Engineer: A leucine on one helix of our target, a TraR/DksA family transcriptional regulator from Actinomycetota, is gripped by both helices of the starting minibinder.

The target is: MARVLHDRTISQLRARLEEEQSRILGLIGVYGQAMEEARMAEGAGERSSDPASAEAGAAATDYETQMSLQRNASLLLEKVNDALSKMDRNTYGDCDMCGKPIPVARLRYLPYIDSCIECAARS

The starting binder is: DEDEEDEERRRRRRRRLRVLLRLAKRIMKDLKKFLKSPGISKSNRKQARKNLRQVFRIIQKLMQELKA

Folding the sequences together gives this model.
Amino acid sequence: MARVLHDRTISQLRARLEEEQSRILGLIGVYGQAMEEARMAEGAGERSSDPASAEAGAAATDYETQMSLQRNASLLLEKVNDALSKMDRNTYGDCDMCGKPIPVARLRYLPYIDSCIECAARS
Amino acid sequence: DEDEEDEERRRRRRRRLRVLLRLAKRIMKDLKKFLKSPGISKSNRKQARKNLRQVFRIIQKLMQELKA
């Protein structure tokens, strides 16, 4: 694709993508660590009577919920990483479907979008 | 003693659920922002809507369990 974006614009959008990457990674890491710390603080007082108790079942359910939420956050992280990779390959701003340039105004709104309006509406 | 241990167990569970609720609400906000962009492919939009429904159900379940 012929690059129509100014180097300064690319640098600004890259900085925003790197901030978003750090934010999402931090979200996944901070809540995961907080959850683990809460579990460890609570596990020290474990009851002796029944390991298959409601407590054990509740902990397993909470862990599955945590994993589901982390998988959902990973969707967004994947899009951010894809956009950064395109910047490294000098293909950032090209529609994934047709190769046509995505208008810069849309990239400024959400830097990791991957399709022009026409292709997004069609697919 | 058992009453105190039961209350501490419930308190521990509530702490875990609050952490999960904060995470879920933040992810929901991010997915909504993603879905507001018209430059997202139909396939990615469909996947994000599926994910948003899952997160919304999790939020409802967590809020209900925190009321109990």

What surrounds that leucine?

Analyst: It is target Leu69, part of a hydrophobic face with Tyr31, Met35 and Leu76. Acidic Glu42 and Asp62 lie toward one end, and loops around Asp114 toward the other. All structures and binding changes here come from computation, not measurement.

Engineer: The first round pairs p.Arg12Tyr in the binder's first helix with p.Ser41Glu in its connecting loop. What happens?

Analyst: Arg12 grazes target Glu42, while Ser41 brushes target Asp114, Ser115, Ala120 and Ser123. The pair is predicted to weaken binding greatly. No reliable pose emerges, so neither substitution can be singled out.

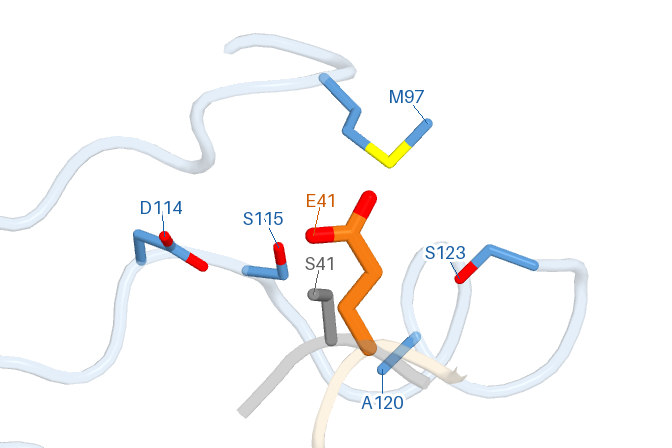
Close-up of p.Ser41Glu near target Asp114, Ser115, Ala120 and Ser123, with the old side chain gray, the new one orange and target residues blue. Only one of the repeated predictions is pictured each time, with dashes for its possible hydrogen bonds; the description keeps to bonds found in a majority of the models.

Engineer: What about p.Gln47Glu, in the second helix?

Analyst: Gln47 only skims target Leu75. The result is a predicted gain, making this the parent sequence. Glu47 rests against Leu75, though binder Asn51 loses its hydrogen bond to target Asn72. These contacts don't clearly explain the gain.

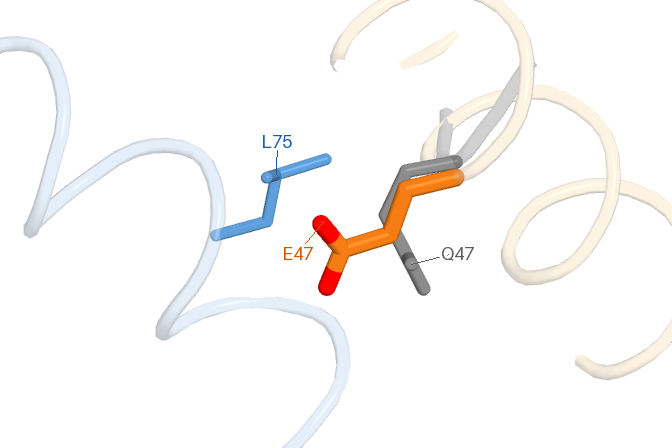
The substitution p.Gln47Glu beside target Leu75.

Engineer: And p.Phe34Pro with p.Ser41Asp?

Analyst: Phe34, late in the first helix, lies against target Leu76, Lys79 and Tyr112; Ser41 grazes target Asp114 and Ser115. This is predicted to diminish binding, so the parent stays. Pro34 meets target Leu110 instead, and Asp41 meets Ala120. Lost aromatic packing, a disturbed helix or an acid near Asp114 could each contribute.

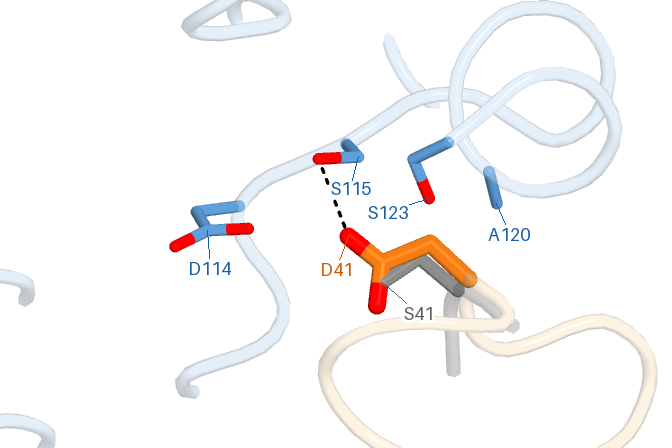
The substitution p.Ser41Asp near target Asp114, Ser115 and Ala120, with the old binder overlaid on the new pose.

Engineer: How do p.Val19Ile and p.Pro38Gly fare?

Analyst: Val19, in the first helix, touches target Tyr31, Ala34 and Met35, and loop residue Pro38 touches target Ile117. Together they are predicted to strengthen binding, and both enter the parent sequence. Ile19 keeps the same partners. The backbones of binder Gly38 and Ser37 now hydrogen-bond to target Arg106, and binder Arg45 bonds to the target Ala120 backbone. Fuller packing or a more adaptable loop may be responsible.

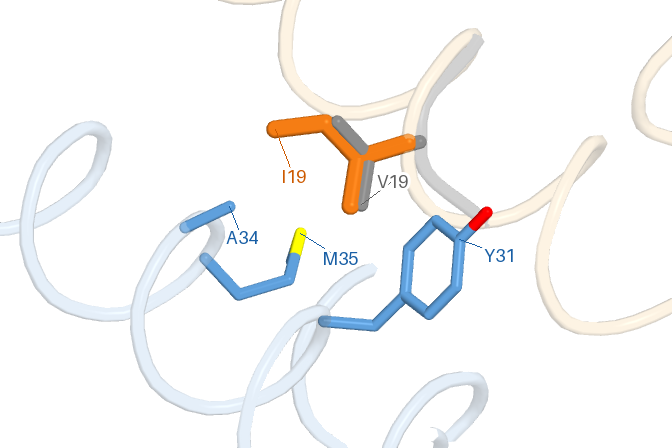
The substitution p.Val19Ile against target Tyr31, Ala34 and Met35.

Engineer: What of p.Lys42Ile with p.Glu47Ala, both in the second helix?

Analyst: Lys42 leans on target Ser123, and Glu47 now only brushes target Leu75. Predicted binding holds level, and neither is kept. Ile42 meets target Arg122, Ala47 has no lasting contact, and binder Asn51 regains its bond to target Asn72. Neither charge seems essential.

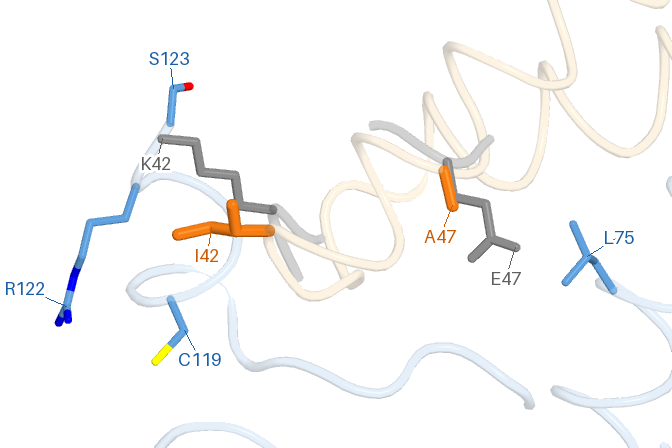
The substitutions p.Lys42Ile and p.Glu47Ala with target Leu75, Arg122 and Ser123.

Engineer: Does p.Ser37Val, at the end of the first helix, change anything?

Analyst: Ser37 bonds through its backbone to target Arg106 and touches Tyr109 and Leu110. No real change is predicted, so serine stays. Valine loses the bond but adds target Ile113, perhaps an even trade.

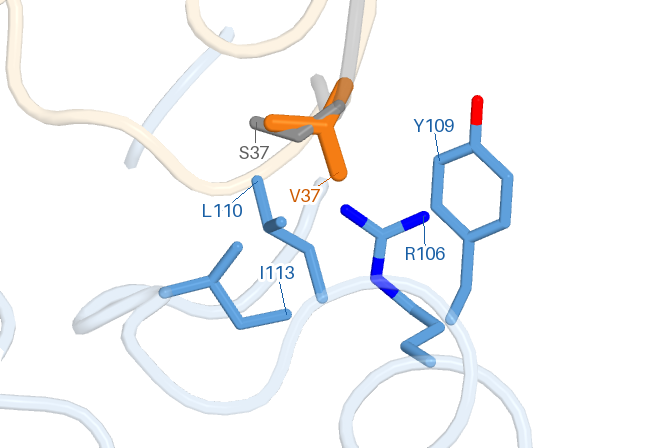
The substitution p.Ser37Val among target Arg106, Tyr109, Leu110 and Ile113.

Engineer: Consider p.Arg9Val with p.Asn44Trp.

Analyst: Arg9, in the first helix, touches target Glu55 near the like-charged target Arg47. Asn44, in the second, hydrogen-bonds to target Lys79 and Asp114. A predicted loss follows, and both are dropped. Val9 still touches Glu55, while Trp44 lies on target Leu75, Glu78 and Lys79 without those bonds. Bulk may substitute poorly for that polar bridge, though Val9 could share the blame.

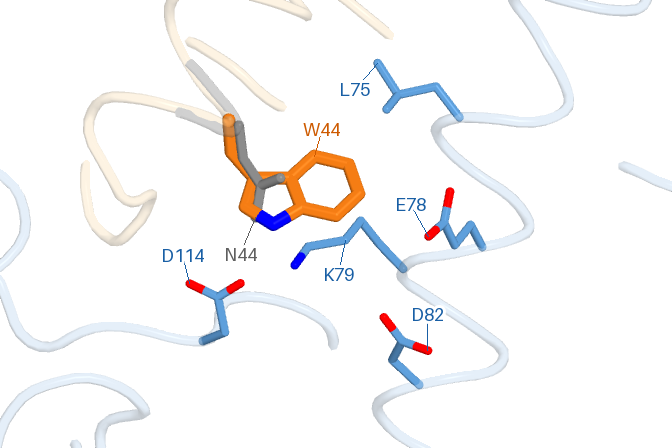
The substitution p.Asn44Trp near target Leu75, Glu78, Lys79 and Asp114.

Engineer: What does the charge reversal p.Arg26Glu do?

Analyst: Arg26, in the first helix, rests on target Leu27. Predicted binding is about the same, and arginine remains. Glutamate also touches Leu27, suggesting that the side chain's carbon stem matters more than its charge.

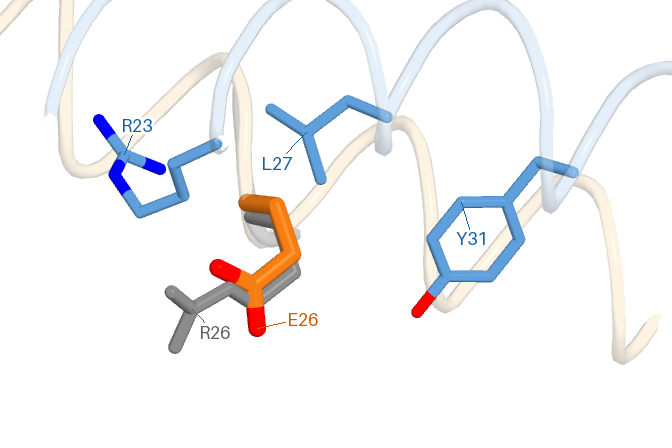
The substitution p.Arg26Glu with target Arg23, Leu27 and Tyr31.

Engineer: And p.Arg12His with p.Glu47Lys?

Analyst: Arg12 lies against target Glu42, and Glu47 skims target Leu75. The prediction hardly moves, so the parent stands. Both replacements keep those contacts, and binder Asn51 again bonds to target Asn72. Position 47 apparently accepts either charge.

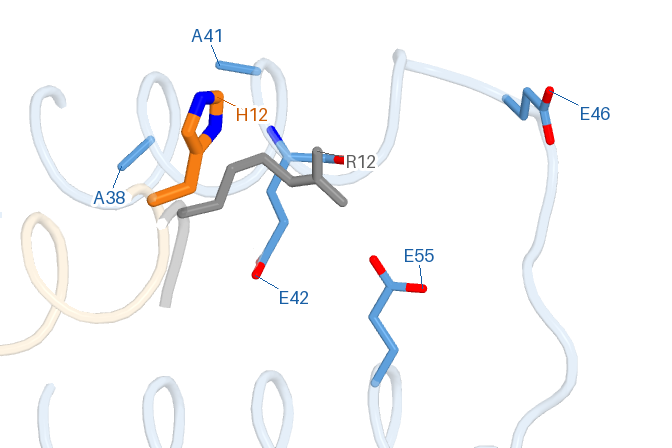
The substitution p.Arg12His near target Ala38, Glu42 and Glu55.

Engineer: How about p.Leu20Ser with p.Ser41Tyr?

Analyst: Leu20, midway along the first helix, nestles among target Met35, Asp62, Thr65, Gln66 and Leu69. Ser41 brushes target Asp114 and Ser115. The predicted loss is large, and the pair is discarded. Ser20 just grazes target Tyr31 and Leu69, and Tyr41 finds no steady partner. Binder Arg16 loses its salt bridge to target Glu42, and binder Ile19 leaves target Met35. Shrinking a central hydrophobic anchor is the likely cause, although it is not isolated.

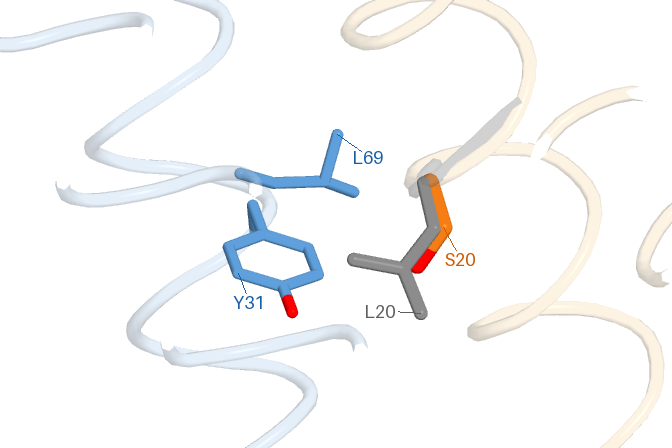
The substitution p.Leu20Ser near target Tyr31 and Leu69, with the old binder overlaid on the new pose.

Engineer: What comes of p.Glu5Leu with p.Val55Ile?

Analyst: Glu5, early in the first helix, has no stable target contact; Val55, in the second, touches target Leu69 and Asn72. Binding is predicted to stay similar, and neither is adopted. Leu5 remains out of contact and Ile55 keeps only Asn72, so the extra carbon seems to add nothing.

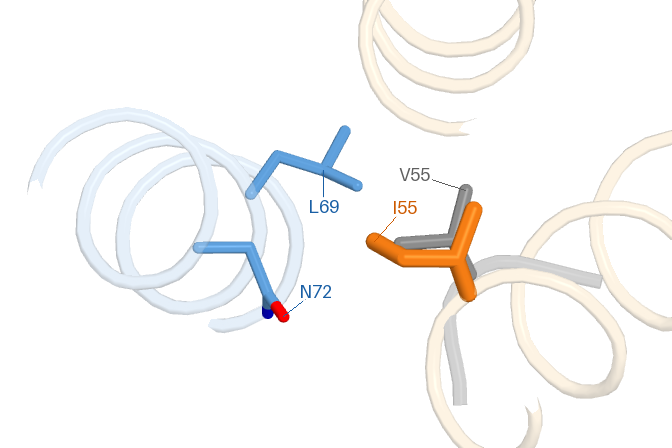
The substitution p.Val55Ile beside target Leu69 and Asn72.

Engineer: And p.Arg9Lys alone?

Analyst: Arg9 sits against target Glu55, close to target Arg47. The predicted effect is neutral, leaving the parent unchanged. Lysine, also long and basic, keeps the Glu55 contact.

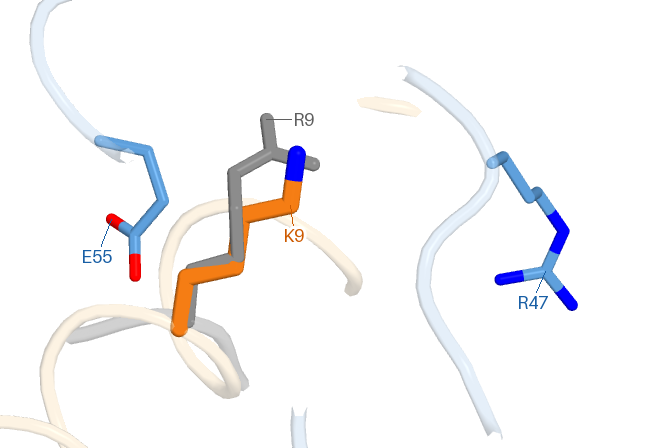
The substitution p.Arg9Lys near target Arg47 and Glu55.

Engineer: What about p.Arg13Tyr, a helical turn further on?

Analyst: Arg13 touches target Ala58 and forms a salt bridge with Asp62. Tyrosine is predicted to diminish binding sharply and is not kept. It retains Ala58 but cannot make the bridge. Binder Arg12 and Arg16 also lose target Glu42, and Arg16 leaves Met35. This lone substitution suggests that Arg13 holds the helix against the acidic patch.

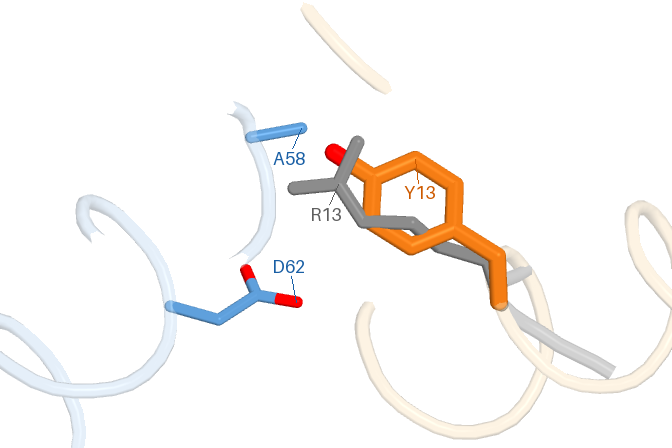
The substitution p.Arg13Tyr with target Ala58 and Asp62, with the old binder overlaid on the new pose.

Engineer: How does p.Leu23Met do alongside p.Asn51Ala?

Analyst: Leu23, in the first helix, contacts target Leu27, Tyr31 and Leu69; Asn51, in the second, touches target Asn72. The pair is predicted to boost binding and joins the parent sequence. Met23 keeps those partners and reaches target Gln70, while Ala51 still touches Asn72. Binder Ile27 gains target Leu27 and binder Arg12 bonds to the target Glu42 backbone, though binder Gln54 loses its bond to target Ser68. Flexible methionine may fit better, or alanine may steady its helix.

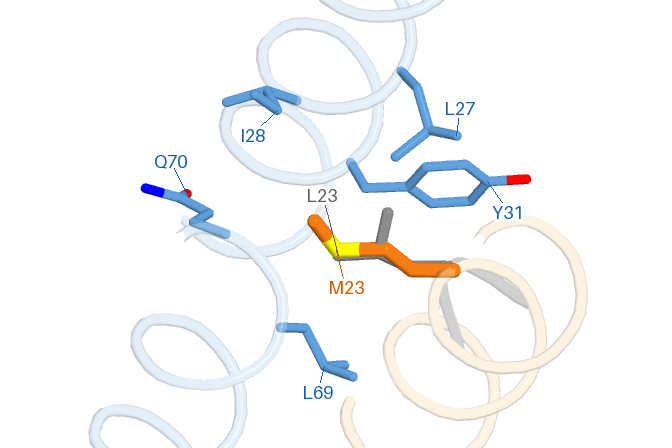
The substitution p.Leu23Met among target Leu27, Tyr31, Leu69 and Gln70.

Engineer: And p.Ala48Met with p.Met63Lys, both in the second helix?

Analyst: Neither original residue holds a target contact. There is no clear predicted gain or loss, so the parent stays. Met48 reaches target Leu75 and Lys79, and Lys63 touches nothing on the target. Binder Arg12 loses its backbone bond and binder Ala51 leaves target Asn72, possibly offsetting the new packing.

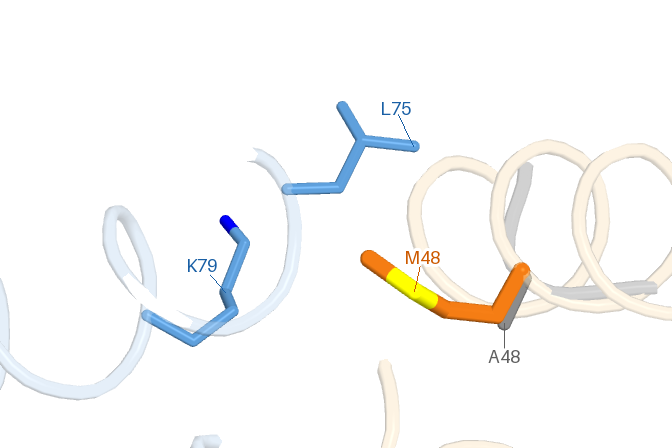
The substitution p.Ala48Met beside target Leu75 and Lys79.

Engineer: What do p.Lys42Arg and p.Lys46Arg do in that helix?

Analyst: Lys42 touches target Ser123, and Lys46 has no steady partner. Predicted binding is essentially unchanged, and the lysines stay. Arg42 adds a backbone hydrogen bond to Ser123, Arg46 remains free, and binder Arg12 again loses its bond. Either basic residue seems to serve.

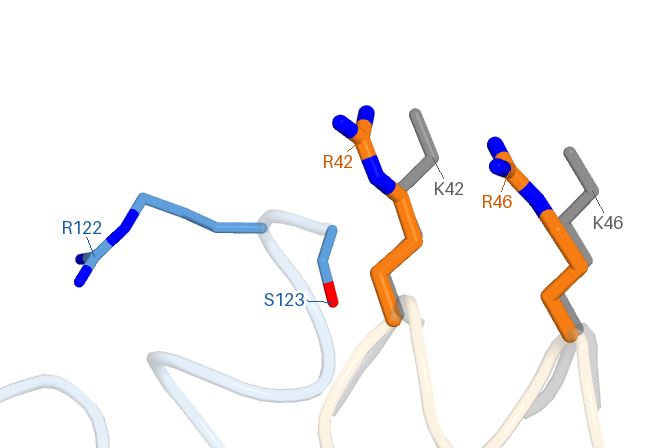
The substitutions p.Lys42Arg and p.Lys46Arg with target Arg122 and Ser123.

Engineer: What if p.Ala48Met comes with p.Ile40Val?

Analyst: Ala48 lacks a lasting contact, and loop residue Ile40 skims target Asp114, Ser115 and Ala120. The prediction is flat, so neither is retained. Val40 skims the same residues, Met48 again meets target Leu75 and Lys79, and binder Arg12 loses its bond. Added contact need not improve predicted binding.

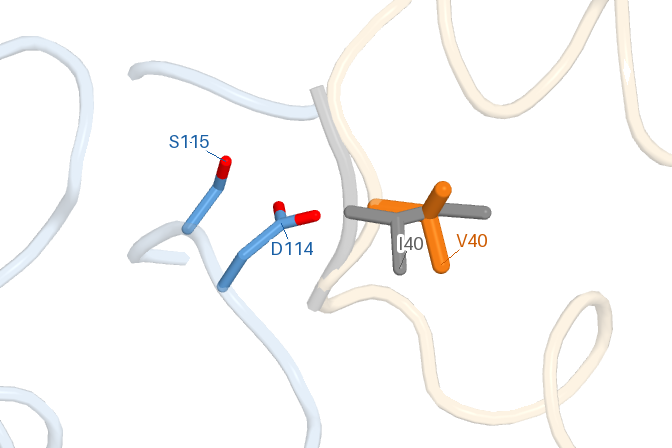
The substitution p.Ile40Val near target Asp114 and Ser115.

Engineer: Which design comes out best overall?

Analyst: The one carrying p.Val19Ile, p.Leu23Met, p.Pro38Gly, p.Gln47Glu and p.Asn51Ala, with a confidently modelled interface and a large predicted gain over the start.

Its sequence is: DEDEEDEERRRRRRRRLRILLRMAKRIMKDLKKFLKSGGISKSNRKEARKALRQVFRIIQKLMQELKA

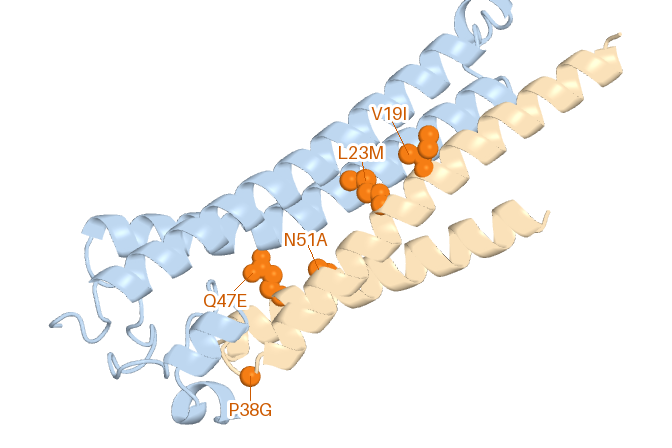
The final complex, with the target pale blue, the binder pale orange and side chains differing from the start as orange spheres.

Engineer: So what does this target want from a binder?

Analyst: The predictions favor a hydrophobic stripe of binder Ile19, Leu20, Met23 and Ile27 over target Leu27, Tyr31, Met35 and Leu69, extended by binder Phe34 on target Leu76 and Tyr112. At the acidic end, they favor binder Arg13 and Arg16 paired with target Asp62. At the other, they favor a flexible loop with Gly38 offering its backbone to target Arg106, and polar binder Asn44 bridging target Lys79 and Asp114. Binder positions 26, 42 and 47 look tolerant.

The clearest thing to avoid is trading Arg13 for tyrosine. Serine at 20, proline at 34, valine at 9, tyrosine at 12, tryptophan at 44 and acidic or bulky residues at 41 also accompany predicted losses, but only in pairs, so those cautions are less certain.